Design review of an antibody Fv against a bacterial Nif11 family protein

The binder covered a largely helical surface of the target, a bacterial Nif11 family protein. Leucine, isoleucine and phenylalanine side chains gave this surface a hydrophobic core, bordered by glutamines and acidic residues.

Target sequence: MSQVEIERFLGRCITDADFRVRAATSLDSACYGEGFTLSNEEKSFLRQVDYSQFRSLAEALDDSIRRR

Starting heavy-chain and light-chain variable domains: VH: QVQLVQSGAEVKKPGASVKVSCKASGYTLDNYGISWVRQAPGQGLEWMGWISYYSGDTSYNQKLQGRVTMTTDTSTSTAYMELRSLRSDDTAVYYCARVNFSLLLLIDYWGQGTLVTVSS VL: DIVMTQSPDSLAVSLGERATINCKSSQSHEGFILQLLSQTWYQQKPGQPPKLLIYWGLLRASGVPDRFSGSGSGTDFTLTISSLQAEDVAVYYCQSFLNSRYTFGQGTKLEIK

Here is the predicted structure of the unmutated complex.
């Protein structure tokens, strides 16, 4: 696996609220459905993540544009 | 309320070993680890290594040259750091700090620190 | 080997004025998102352990006042205190996580002018 796959996955978590919900519900299903090729070690790590915190980050990144 | 309570101050001679404990309370351990960070008098923070409660996996700072061992006892919610072959420049405050896996390995809470003094 | 360099080493700022502390990492993640998520700030008052202030580059930890904010671009990131209070006197550390290692800056001592 490369940092490119992790970067793409995290970018999707920041930009896509439905993906955050899918990843929180079943990481394997979210990865399979979107074509992410992550190792078992990486998936085990990502299952522990609090995906709701990416909403806070998305809002902080978008402050200058004022999205709701 | 997350608490990390460390064992008391130690005075050691060069060549000895020290083992510092860190008892966790106020949370369930399964998504967390413990990082150890030391601070020599008047100096900044130096990361020593960390251990996962979840897997038991460790990662150590190479600069300690295999002198450190980190372990956990999940039945007592306690992490341990042992530093061997002590030298006078190992005199420092040793902190344990919680590694939060849900926030991508963020160190979020710190113990009170344990002063270890190495002198002849 | 990653080096985190803070500037300035010490800073004196009048009450109610803005304080700015900079941090530069000698290495970066290949991606912008991983770089941002690796950026952390801590506050350490005399005789106390460090306390988390800012994580993921931008987010305030629980209980941290709105006057604290983080920002950054690439390997350079900044802690800003918009209106300095007496209780903000401390040493501030930046920290990055890269290659399974935590690296701290050398610290910046903030004092009241």
């Amino acid at each position: 696996m490369s940092q490119v796959e992790i970067e793409r996955f995290l970018g999707r978590c920041i930009t896509d609220a439905d993906f955050r919900v899918r990843a929180a519900t079943s990481l394997d299903s979210a990865c399979y459905g979107e074509g992410f090729t992550l190792s078992n070690e990486e998936k085990s790590f990502l299952r522990q993540v609090d995906y709701s915190q990416f909403r806070s980050l998305a809002e902080a990144l978008d402050d200058s544009i004022r999205r709701r | 309320q997350v608490q990390l309570v460390q064992s008391g101050a130690e005075v050691k001679k060069p060549g000895a070993s020290v083992k510092v404990s860190c008892k966790a309370s106020g949370y369930t351990l399964d998504n967390y680890g413990i990082s150890w960070v030391r601070q020599a008098p008047g100096q900044g923070l130096e990361w020593m290594g960390w251990i996962s409660y979840y897997s038991g996996d460790t990662s150590y700072n190479q600069k300690l040259q295999g002198r450190v061992t980190m372990t956990t006892d999940t039945s007592t919610s306690t992490a341990y750091m042992e530093l061997r072959s002590l030298r006078s420049d190992d005199t420092a405050v040793y902190y344990c700090a919680r590694v939060n896996f849900s926030l991508l390995l963020l160190i979020d809470y710190w113990g009170q620190g344990t002063l270890v003094t190495v002198s002849s | 080997d990653i080096v985190m360099t803070q500037s300035p080493d010490s800073l004196a700022v009048s009450l109610g004025e803005r304080a700015t502390i900079n941090c530069k990492s000698s290495q970066s993640h290949e991606g912008f998102i991983l770089q941002l998520l690796s950026q952390t700030w801590y506050q350490q008052k005399p005789g106390q352990p460090p306390k988390l202030l800012i994580y993921w580059g931008l987010l305030r930890a629980s209980g941290v006042p709105d006057r604290f904010s983080g920002s950054g671009s690439g390997t350079d990131f900044t802690l800003t205190i918009s209106s300095l209070q007496a209780e903000d006197v401390a040493v501030y550390y930046c920290q990055s996580f890269l290659n399974s290692r935590y690296t701290f800056g050398q610290g910046t001592k903030l004092e009241i002018k």

Residues are numbered sequentially along each chain, not by an antibody scheme. All structures and binding changes described here were computed, and none was measured.

In the starting design, light-chain CDR-L1 lay along the target's first helix, from Gln3 to Ile14. CDR-L2 covered the target's helical stretch from Gln53 to Leu61, while heavy-chain CDR-H3 reached target Phe45, Gln48 and the loop at Val49 and Asp50. Each variant was made from, and compared with, the best design so far, called the template.

Variant 1. Heavy-chain Tyr54→Ser left predicted binding about the same. Neither side chain at this CDR-H2 position made a steady contact with the target, so removing the ring apparently cost the interface little. The starting design remained the template.

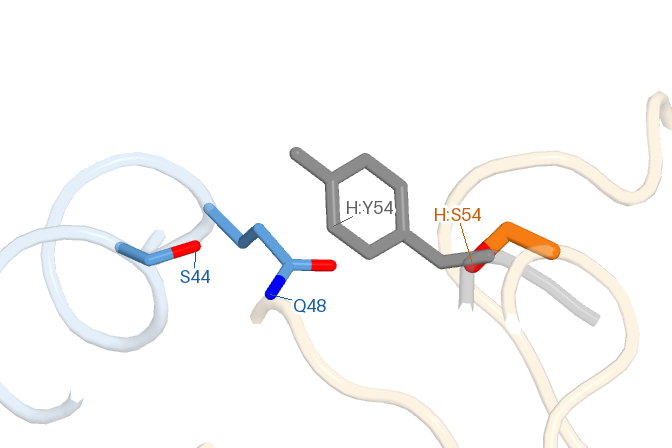
Heavy-chain Tyr54→Ser near target Ser44 and Gln48, with the old side chain in gray, the new one in orange and target residues in blue. Throughout, dashed lines are the polar contacts of just the one model drawn; the discussion ignores those that don't recur across predictions.

Variant 2. With heavy-chain Leu104→Met and light-chain Leu98→Glu, predicted binding was stronger. In CDR-H3, Leu104 had rested against target Phe45; methionine kept that contact and reached Val49 too. Its longer, flexible side chain may fit this hydrophobic patch better. Position 98 in CDR-L3 had no steady target contact before or after, though the pairing left its contribution unknown. Elsewhere, heavy-chain Ser102 gained a hydrogen bond to the target's Gln48 backbone, light-chain Leu37 met target Phe54, and light-chain Leu34 left target Gln3. Both edits entered the template.

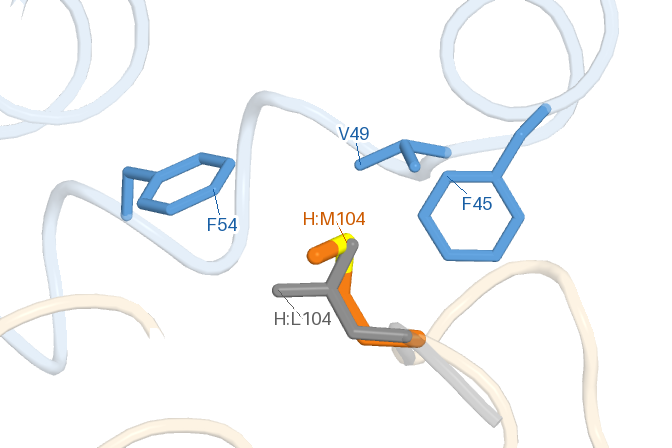
Heavy-chain Leu104→Met with target Phe45, Val49 and Phe54.

Variant 3. Light-chain His29→Leu together with Leu59→Thr was computed to be strongly unfavorable, and the complex could not be modelled reliably. His29 in CDR-L1 had made a backbone hydrogen bond to target Gln3, and Leu59 in CDR-L2 had lain against target Ser56 and Leu57. Leucine might have disturbed the first loop, or the smaller, polar threonine might have covered Leu57 poorly. Neither edit was kept.

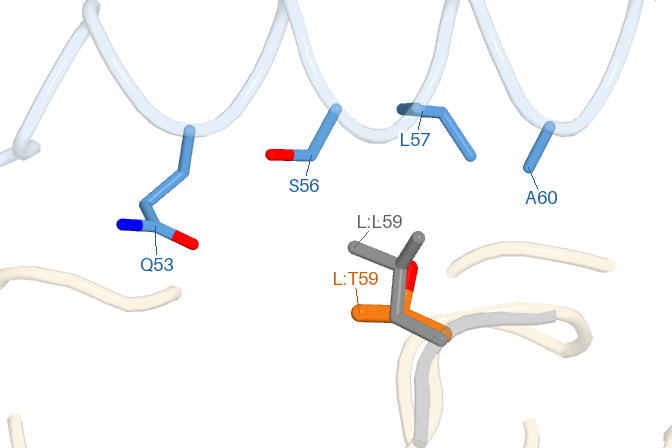
Light-chain Leu59→Thr, overlaid on the template's pose, with target Gln53, Ser56, Leu57 and Ala60.

Variant 4. Heavy-chain Leu103→Thr made no clear difference to predicted binding. The CDR-H3 leucine had leaned on target Gln53, which the shorter threonine only grazed, and heavy-chain Ser102 lost its hydrogen bond to the target's Gln48 backbone. Both interactions therefore seemed dispensable. The template stood.

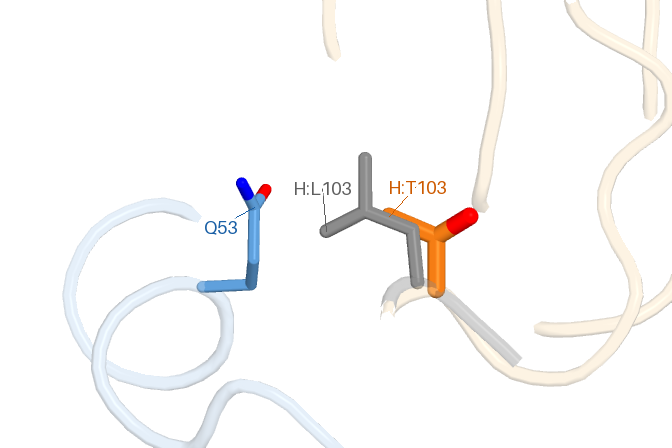
Heavy-chain Leu103→Thr beside target Gln53.

Variant 5. Light-chain Ile33→Phe was computed to be roughly neutral. Isoleucine in CDR-L1 had contacted target Glu7, Leu10 and Ile14. The ring kept Glu7 and Ile14, exchanged Leu10 for Gly11, and preserved the backbone hydrogen bond to Glu7. Light-chain Phe32 also reached target Leu61, and light-chain Leu34 settled against target Glu7. The site evidently had room for a larger nonpolar group without rewarding it, and isoleucine stayed.

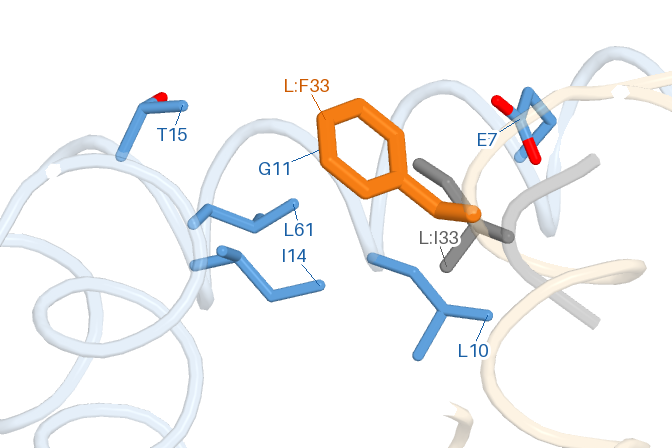
Light-chain Ile33→Phe with target Glu7, Leu10, Gly11 and Ile14.

Variant 6. After light-chain Glu30→Arg, predicted binding was essentially unchanged. The CDR-L1 glutamate had rested on target Gln3, whereas arginine only brushed Gln3 and Glu7. Contact with the Glu7 residue of the target was also gained by light-chain Leu34 and lost by light-chain Ile33. A positive charge near an acid might seem attractive, but no salt bridge appeared. The edit was dropped.

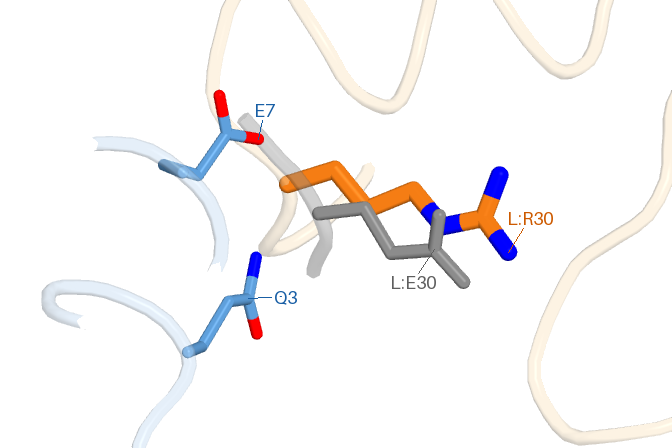
Light-chain Glu30→Arg near target Gln3 and Glu7.

Variant 7. Combining light-chain Leu37→Thr and Leu59→Ile made predicted binding much weaker, with no dependable placement of the binder. Leu37 in CDR-L1 had touched both target Leu10 and Phe54, linking two helices, so a short polar replacement could have left a hydrophobic gap. Isoleucine also changed the shape presented to target Ser56 and Leu57. The two effects could not be separated, and the template was retained.

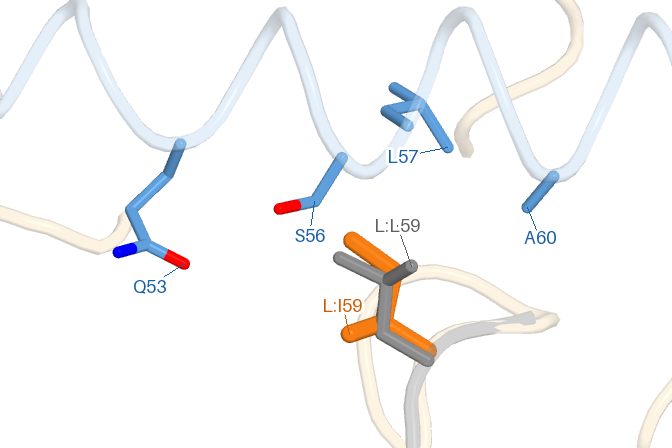
Light-chain Leu59→Ile, overlaid on the template's pose, with target Gln53, Ser56, Leu57 and Ala60.

Variant 8. Light-chain Ile33→His was computed to be highly unfavorable, leaving the binding geometry uncertain. Isoleucine had covered target Leu10 and Ile14 beside Glu7. Since phenylalanine had been tolerated here, size was an unlikely cause. More plausibly, the polar imidazole was costly to bury against this nonpolar stretch of helix. It was not adopted.

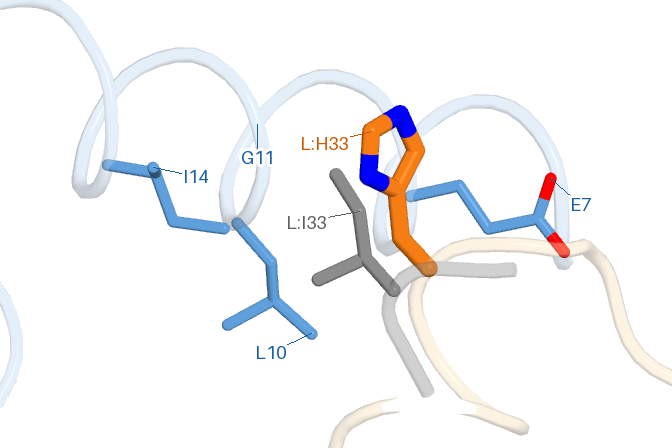
Light-chain Ile33→His with target Glu7, Leu10, Gly11 and Ile14.

Variant 9. Heavy-chain Ser102→Gly gave stronger predicted binding. Serine had hydrogen bonded to the target's Gln48 backbone and made a backbone-to-backbone hydrogen bond with target Asp50; glycine kept only the latter. Light-chain Tyr55 also lost its hydrogen bond to target Gln53, and light-chain Leu58 lost contact with target Leu57. These losses did not explain the gain. Glycine may have let CDR-H3 meet the target loop with less crowding or strain. This variant became the template.

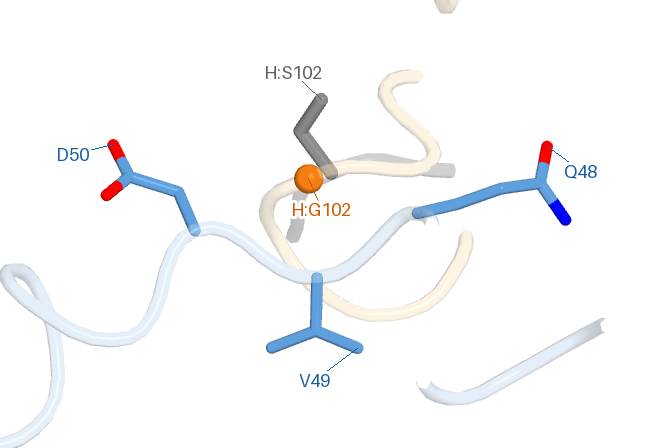
Heavy-chain Ser102→Gly with target Gln48, Val49 and Asp50.

Variant 10. Predicted binding was weaker with heavy-chain Leu105→Phe. Both side chains at this CDR-H3 position contacted target Phe45, and light-chain Glu30 gained a backbone hydrogen bond to target Gln3, so the contacts offered no clear cause. The bulkier, rigid ring may simply have fitted less well than leucine, which was kept.

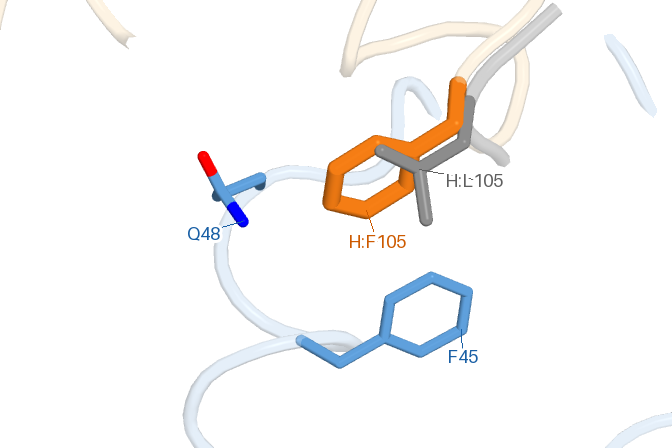
Heavy-chain Leu105→Phe beside target Phe45 and Gln48.

Variant 11. Heavy-chain Phe101→Arg with light-chain Trp56→Phe weakened predicted binding greatly, and no trustworthy complex emerged. Phe101 in CDR-H3 had lain against target Gln48, while Trp56 in CDR-L2 had spanned target Gln53, Phe54 and Leu57. Shrinking the indole could have uncovered that patch, and arginine put a charge where a ring had been. Either could have been responsible, and both were discarded.

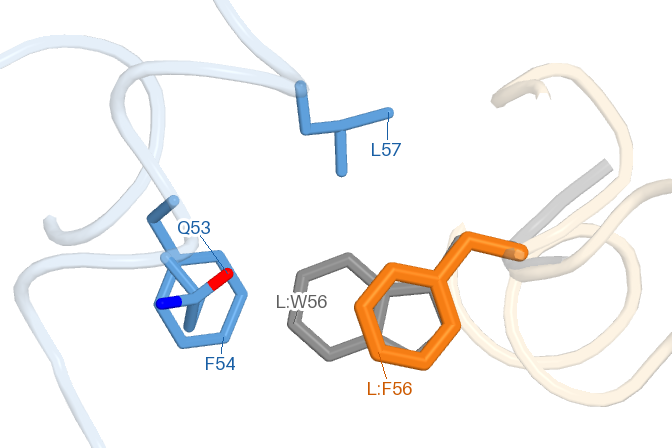
Light-chain Trp56→Phe, overlaid on the template's pose, with target Gln53, Phe54 and Leu57.

Variant 12. The pairing of light-chain Glu30→Tyr and Leu59→Val was computed to be favorable. Glutamate by now only skimmed target Gln3, whereas tyrosine rested against it, perhaps helped by its broad ring. Valine preserved leucine's contacts with target Ser56 and Leu57. In CDR-L1, a backbone hydrogen bond to target Glu7 passed from Phe32 to Gly31, Ile33 shifted its side-chain contact from target Glu7 to Gly11, and Leu34 left target Ile6. Heavy-chain Met104 also reached target Phe54. The credit could not be divided, and both edits joined the template.

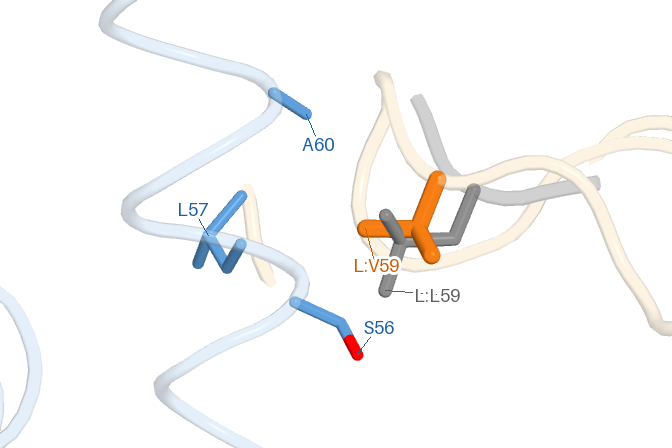
Light-chain Leu59→Val with target Ser56, Leu57 and Ala60.

Variant 13. Restoring two starting residues, through heavy-chain Gly102→Ser and Met104→Leu, made predicted binding weaker. Serine kept the backbone bond with target Asp50 and added contact with that residue. Methionine had touched target Leu10, Phe45, Val49 and Phe54, but leucine reached only the phenylalanines. Light-chain Leu34 also traded target Leu10 for Ile6. The result agreed with variants 2 and 9 without isolating methionine's share. The template was unchanged.

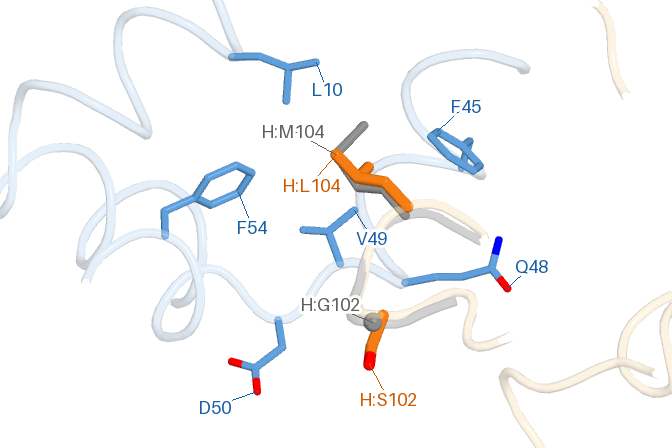
Heavy-chain Met104→Leu and Gly102→Ser with target Leu10, Phe45, Val49, Asp50 and Phe54.

Variant 14. For heavy-chain Gly102→Glu plus light-chain Tyr30→Ser, predicted binding was far weaker and the binder's position was unresolved. Glycine had bonded backbone to backbone with target Asp50, where glutamate would add both bulk and a like charge. Serine removed the ring that had met target Gln3. Position 30 had accepted quite different side chains, which made glutamate the likelier cause, though this was untested. Neither edit was carried forward.

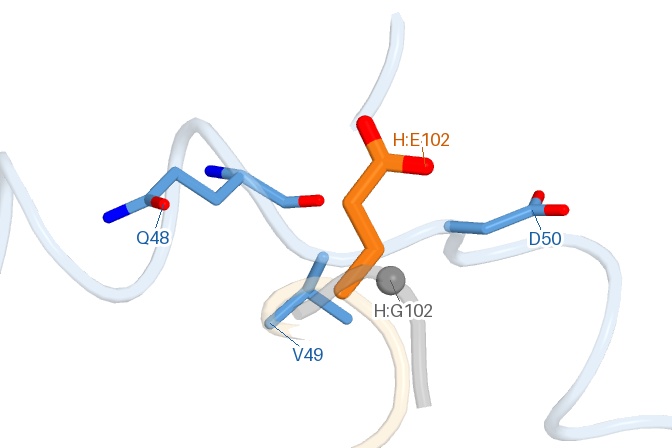
Heavy-chain Gly102→Glu, overlaid on the template's pose, with target Gln48, Val49 and Asp50.

Variant 15. Light-chain Tyr55→Ile was computed to be very unfavorable. This framework tyrosine had only lightly touched target Gln53; isoleucine made no steady target contact, and light-chain Leu34 lost target Leu10. Such small changes hardly accounted for so large a drop. The ring may instead have supported the neighboring binding loops. Tyrosine remained.

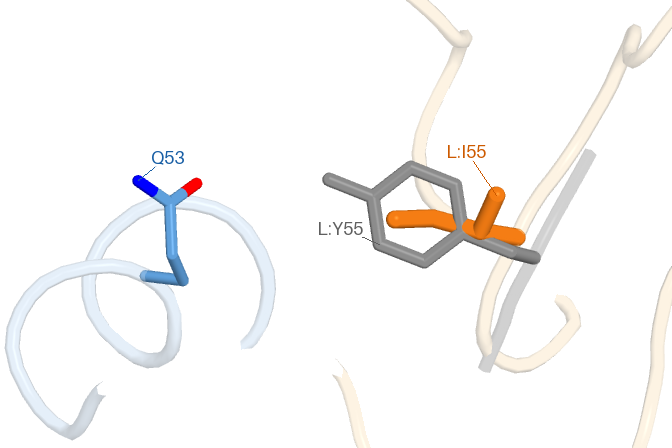
Light-chain Tyr55→Ile near target Gln53.

Variant 16. Light-chain Leu34→Lys sharply weakened predicted binding and yielded no reliable model of the complex. The CDR-L1 leucine had contacted target Gln3, Glu7 and Leu10, with a backbone hydrogen bond to Glu7. Despite the nearby acid, lysine probably placed a charge where the helix needed nonpolar cover. The template kept leucine.

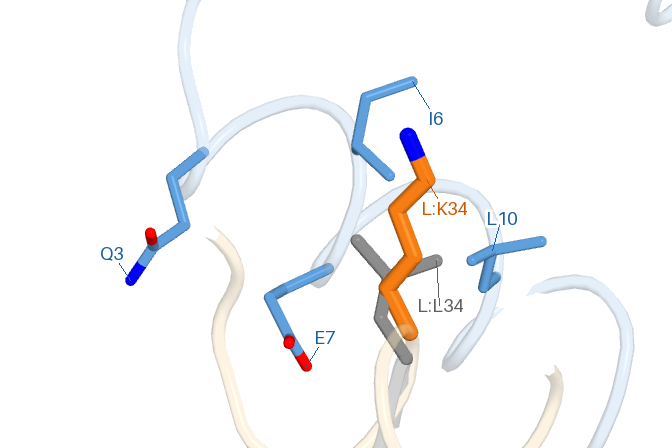
Light-chain Leu34→Lys with target Gln3, Ile6, Glu7 and Leu10.

Variant 17. With light-chain Ile33→Tyr and Val59→Ser, predicted binding was much weaker. Tyrosine kept the backbone bond to target Glu7 and the contacts with Gly11 and Ile14, but exchanged Leu10 for Glu7. Serine lost target Ser56 and scarcely reached Leu57. Light-chain Phe32 gained a backbone bond to target Glu7 and contact with Leu61, while heavy-chain Met104 left target Phe54 and light-chain Leu34 left target Gln3. Tyrosine sat much as the tolerated phenylalanine had, so its added hydroxyl or the lost cover at position 59 might have been responsible. Both edits were set aside.

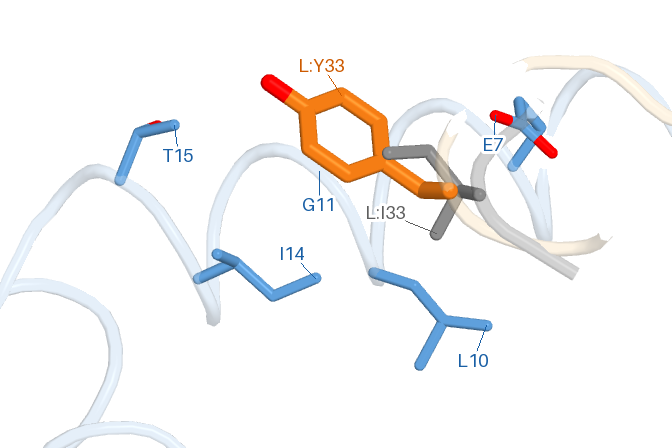
Light-chain Ile33→Tyr with target Glu7, Leu10, Gly11 and Ile14.

The best design overall was variant 12, which carried heavy-chain Ser102→Gly and Leu104→Met with light-chain Glu30→Tyr, Leu59→Val and Leu98→Glu. Its predicted binding was far stronger than that of the starting design, and its interface was modelled with confidence.

Final sequences: VH: QVQLVQSGAEVKKPGASVKVSCKASGYTLDNYGISWVRQAPGQGLEWMGWISYYSGDTSYNQKLQGRVTMTTDTSTSTAYMELRSLRSDDTAVYYCARVNFGLMLLIDYWGQGTLVTVSS VL: DIVMTQSPDSLAVSLGERATINCKSSQSHYGFILQLLSQTWYQQKPGQPPKLLIYWGLVRASGVPDRFSGSGSGTDFTLTISSLQAEDVAVYYCQSFENSRYTFGQGTKLEIK

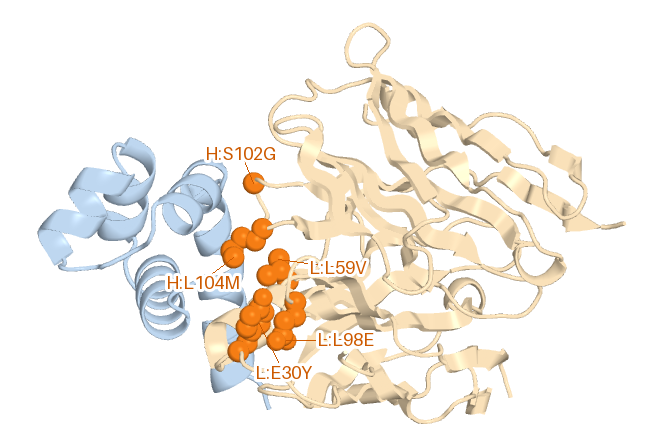
The whole final complex, with the target in pale blue, the binder in pale orange and side chains that differ from the start as orange spheres.

For this target, the predictions favored nonpolar cover of Leu10, Ile14, Phase-matched Phe45, Val49, Phe54 and Leu57, with backbone hydrogen bonds to Gln3, Glu7 and Asp50 around the edge. On the heavy chain, that meant glycine at 102 against the target loop and leucine rather than phenylalanine at 105. Methionine at 104 reached across the hydrophobic patch, although it was never tested alone.

On the light chain, the predictions favored isoleucine or phenylalanine at 33, leucine at 34 and tyrosine at framework position 55. Paired edits gave less certain support for Tyr30, Leu37, Trp56 and valine or leucine at 59, as they did for heavy-chain Phe101. Heavy-chain positions 54 and 103 tolerated smaller polar residues.

The clearest things to avoid were histidine at light-chain 33, lysine at 34 and isoleucine at 55. Small polar residues at light-chain 59 and glutamate at heavy-chain 102 were also suspect, though seen only in combination. Placing positive charge near target Glu7 brought no predicted benefit.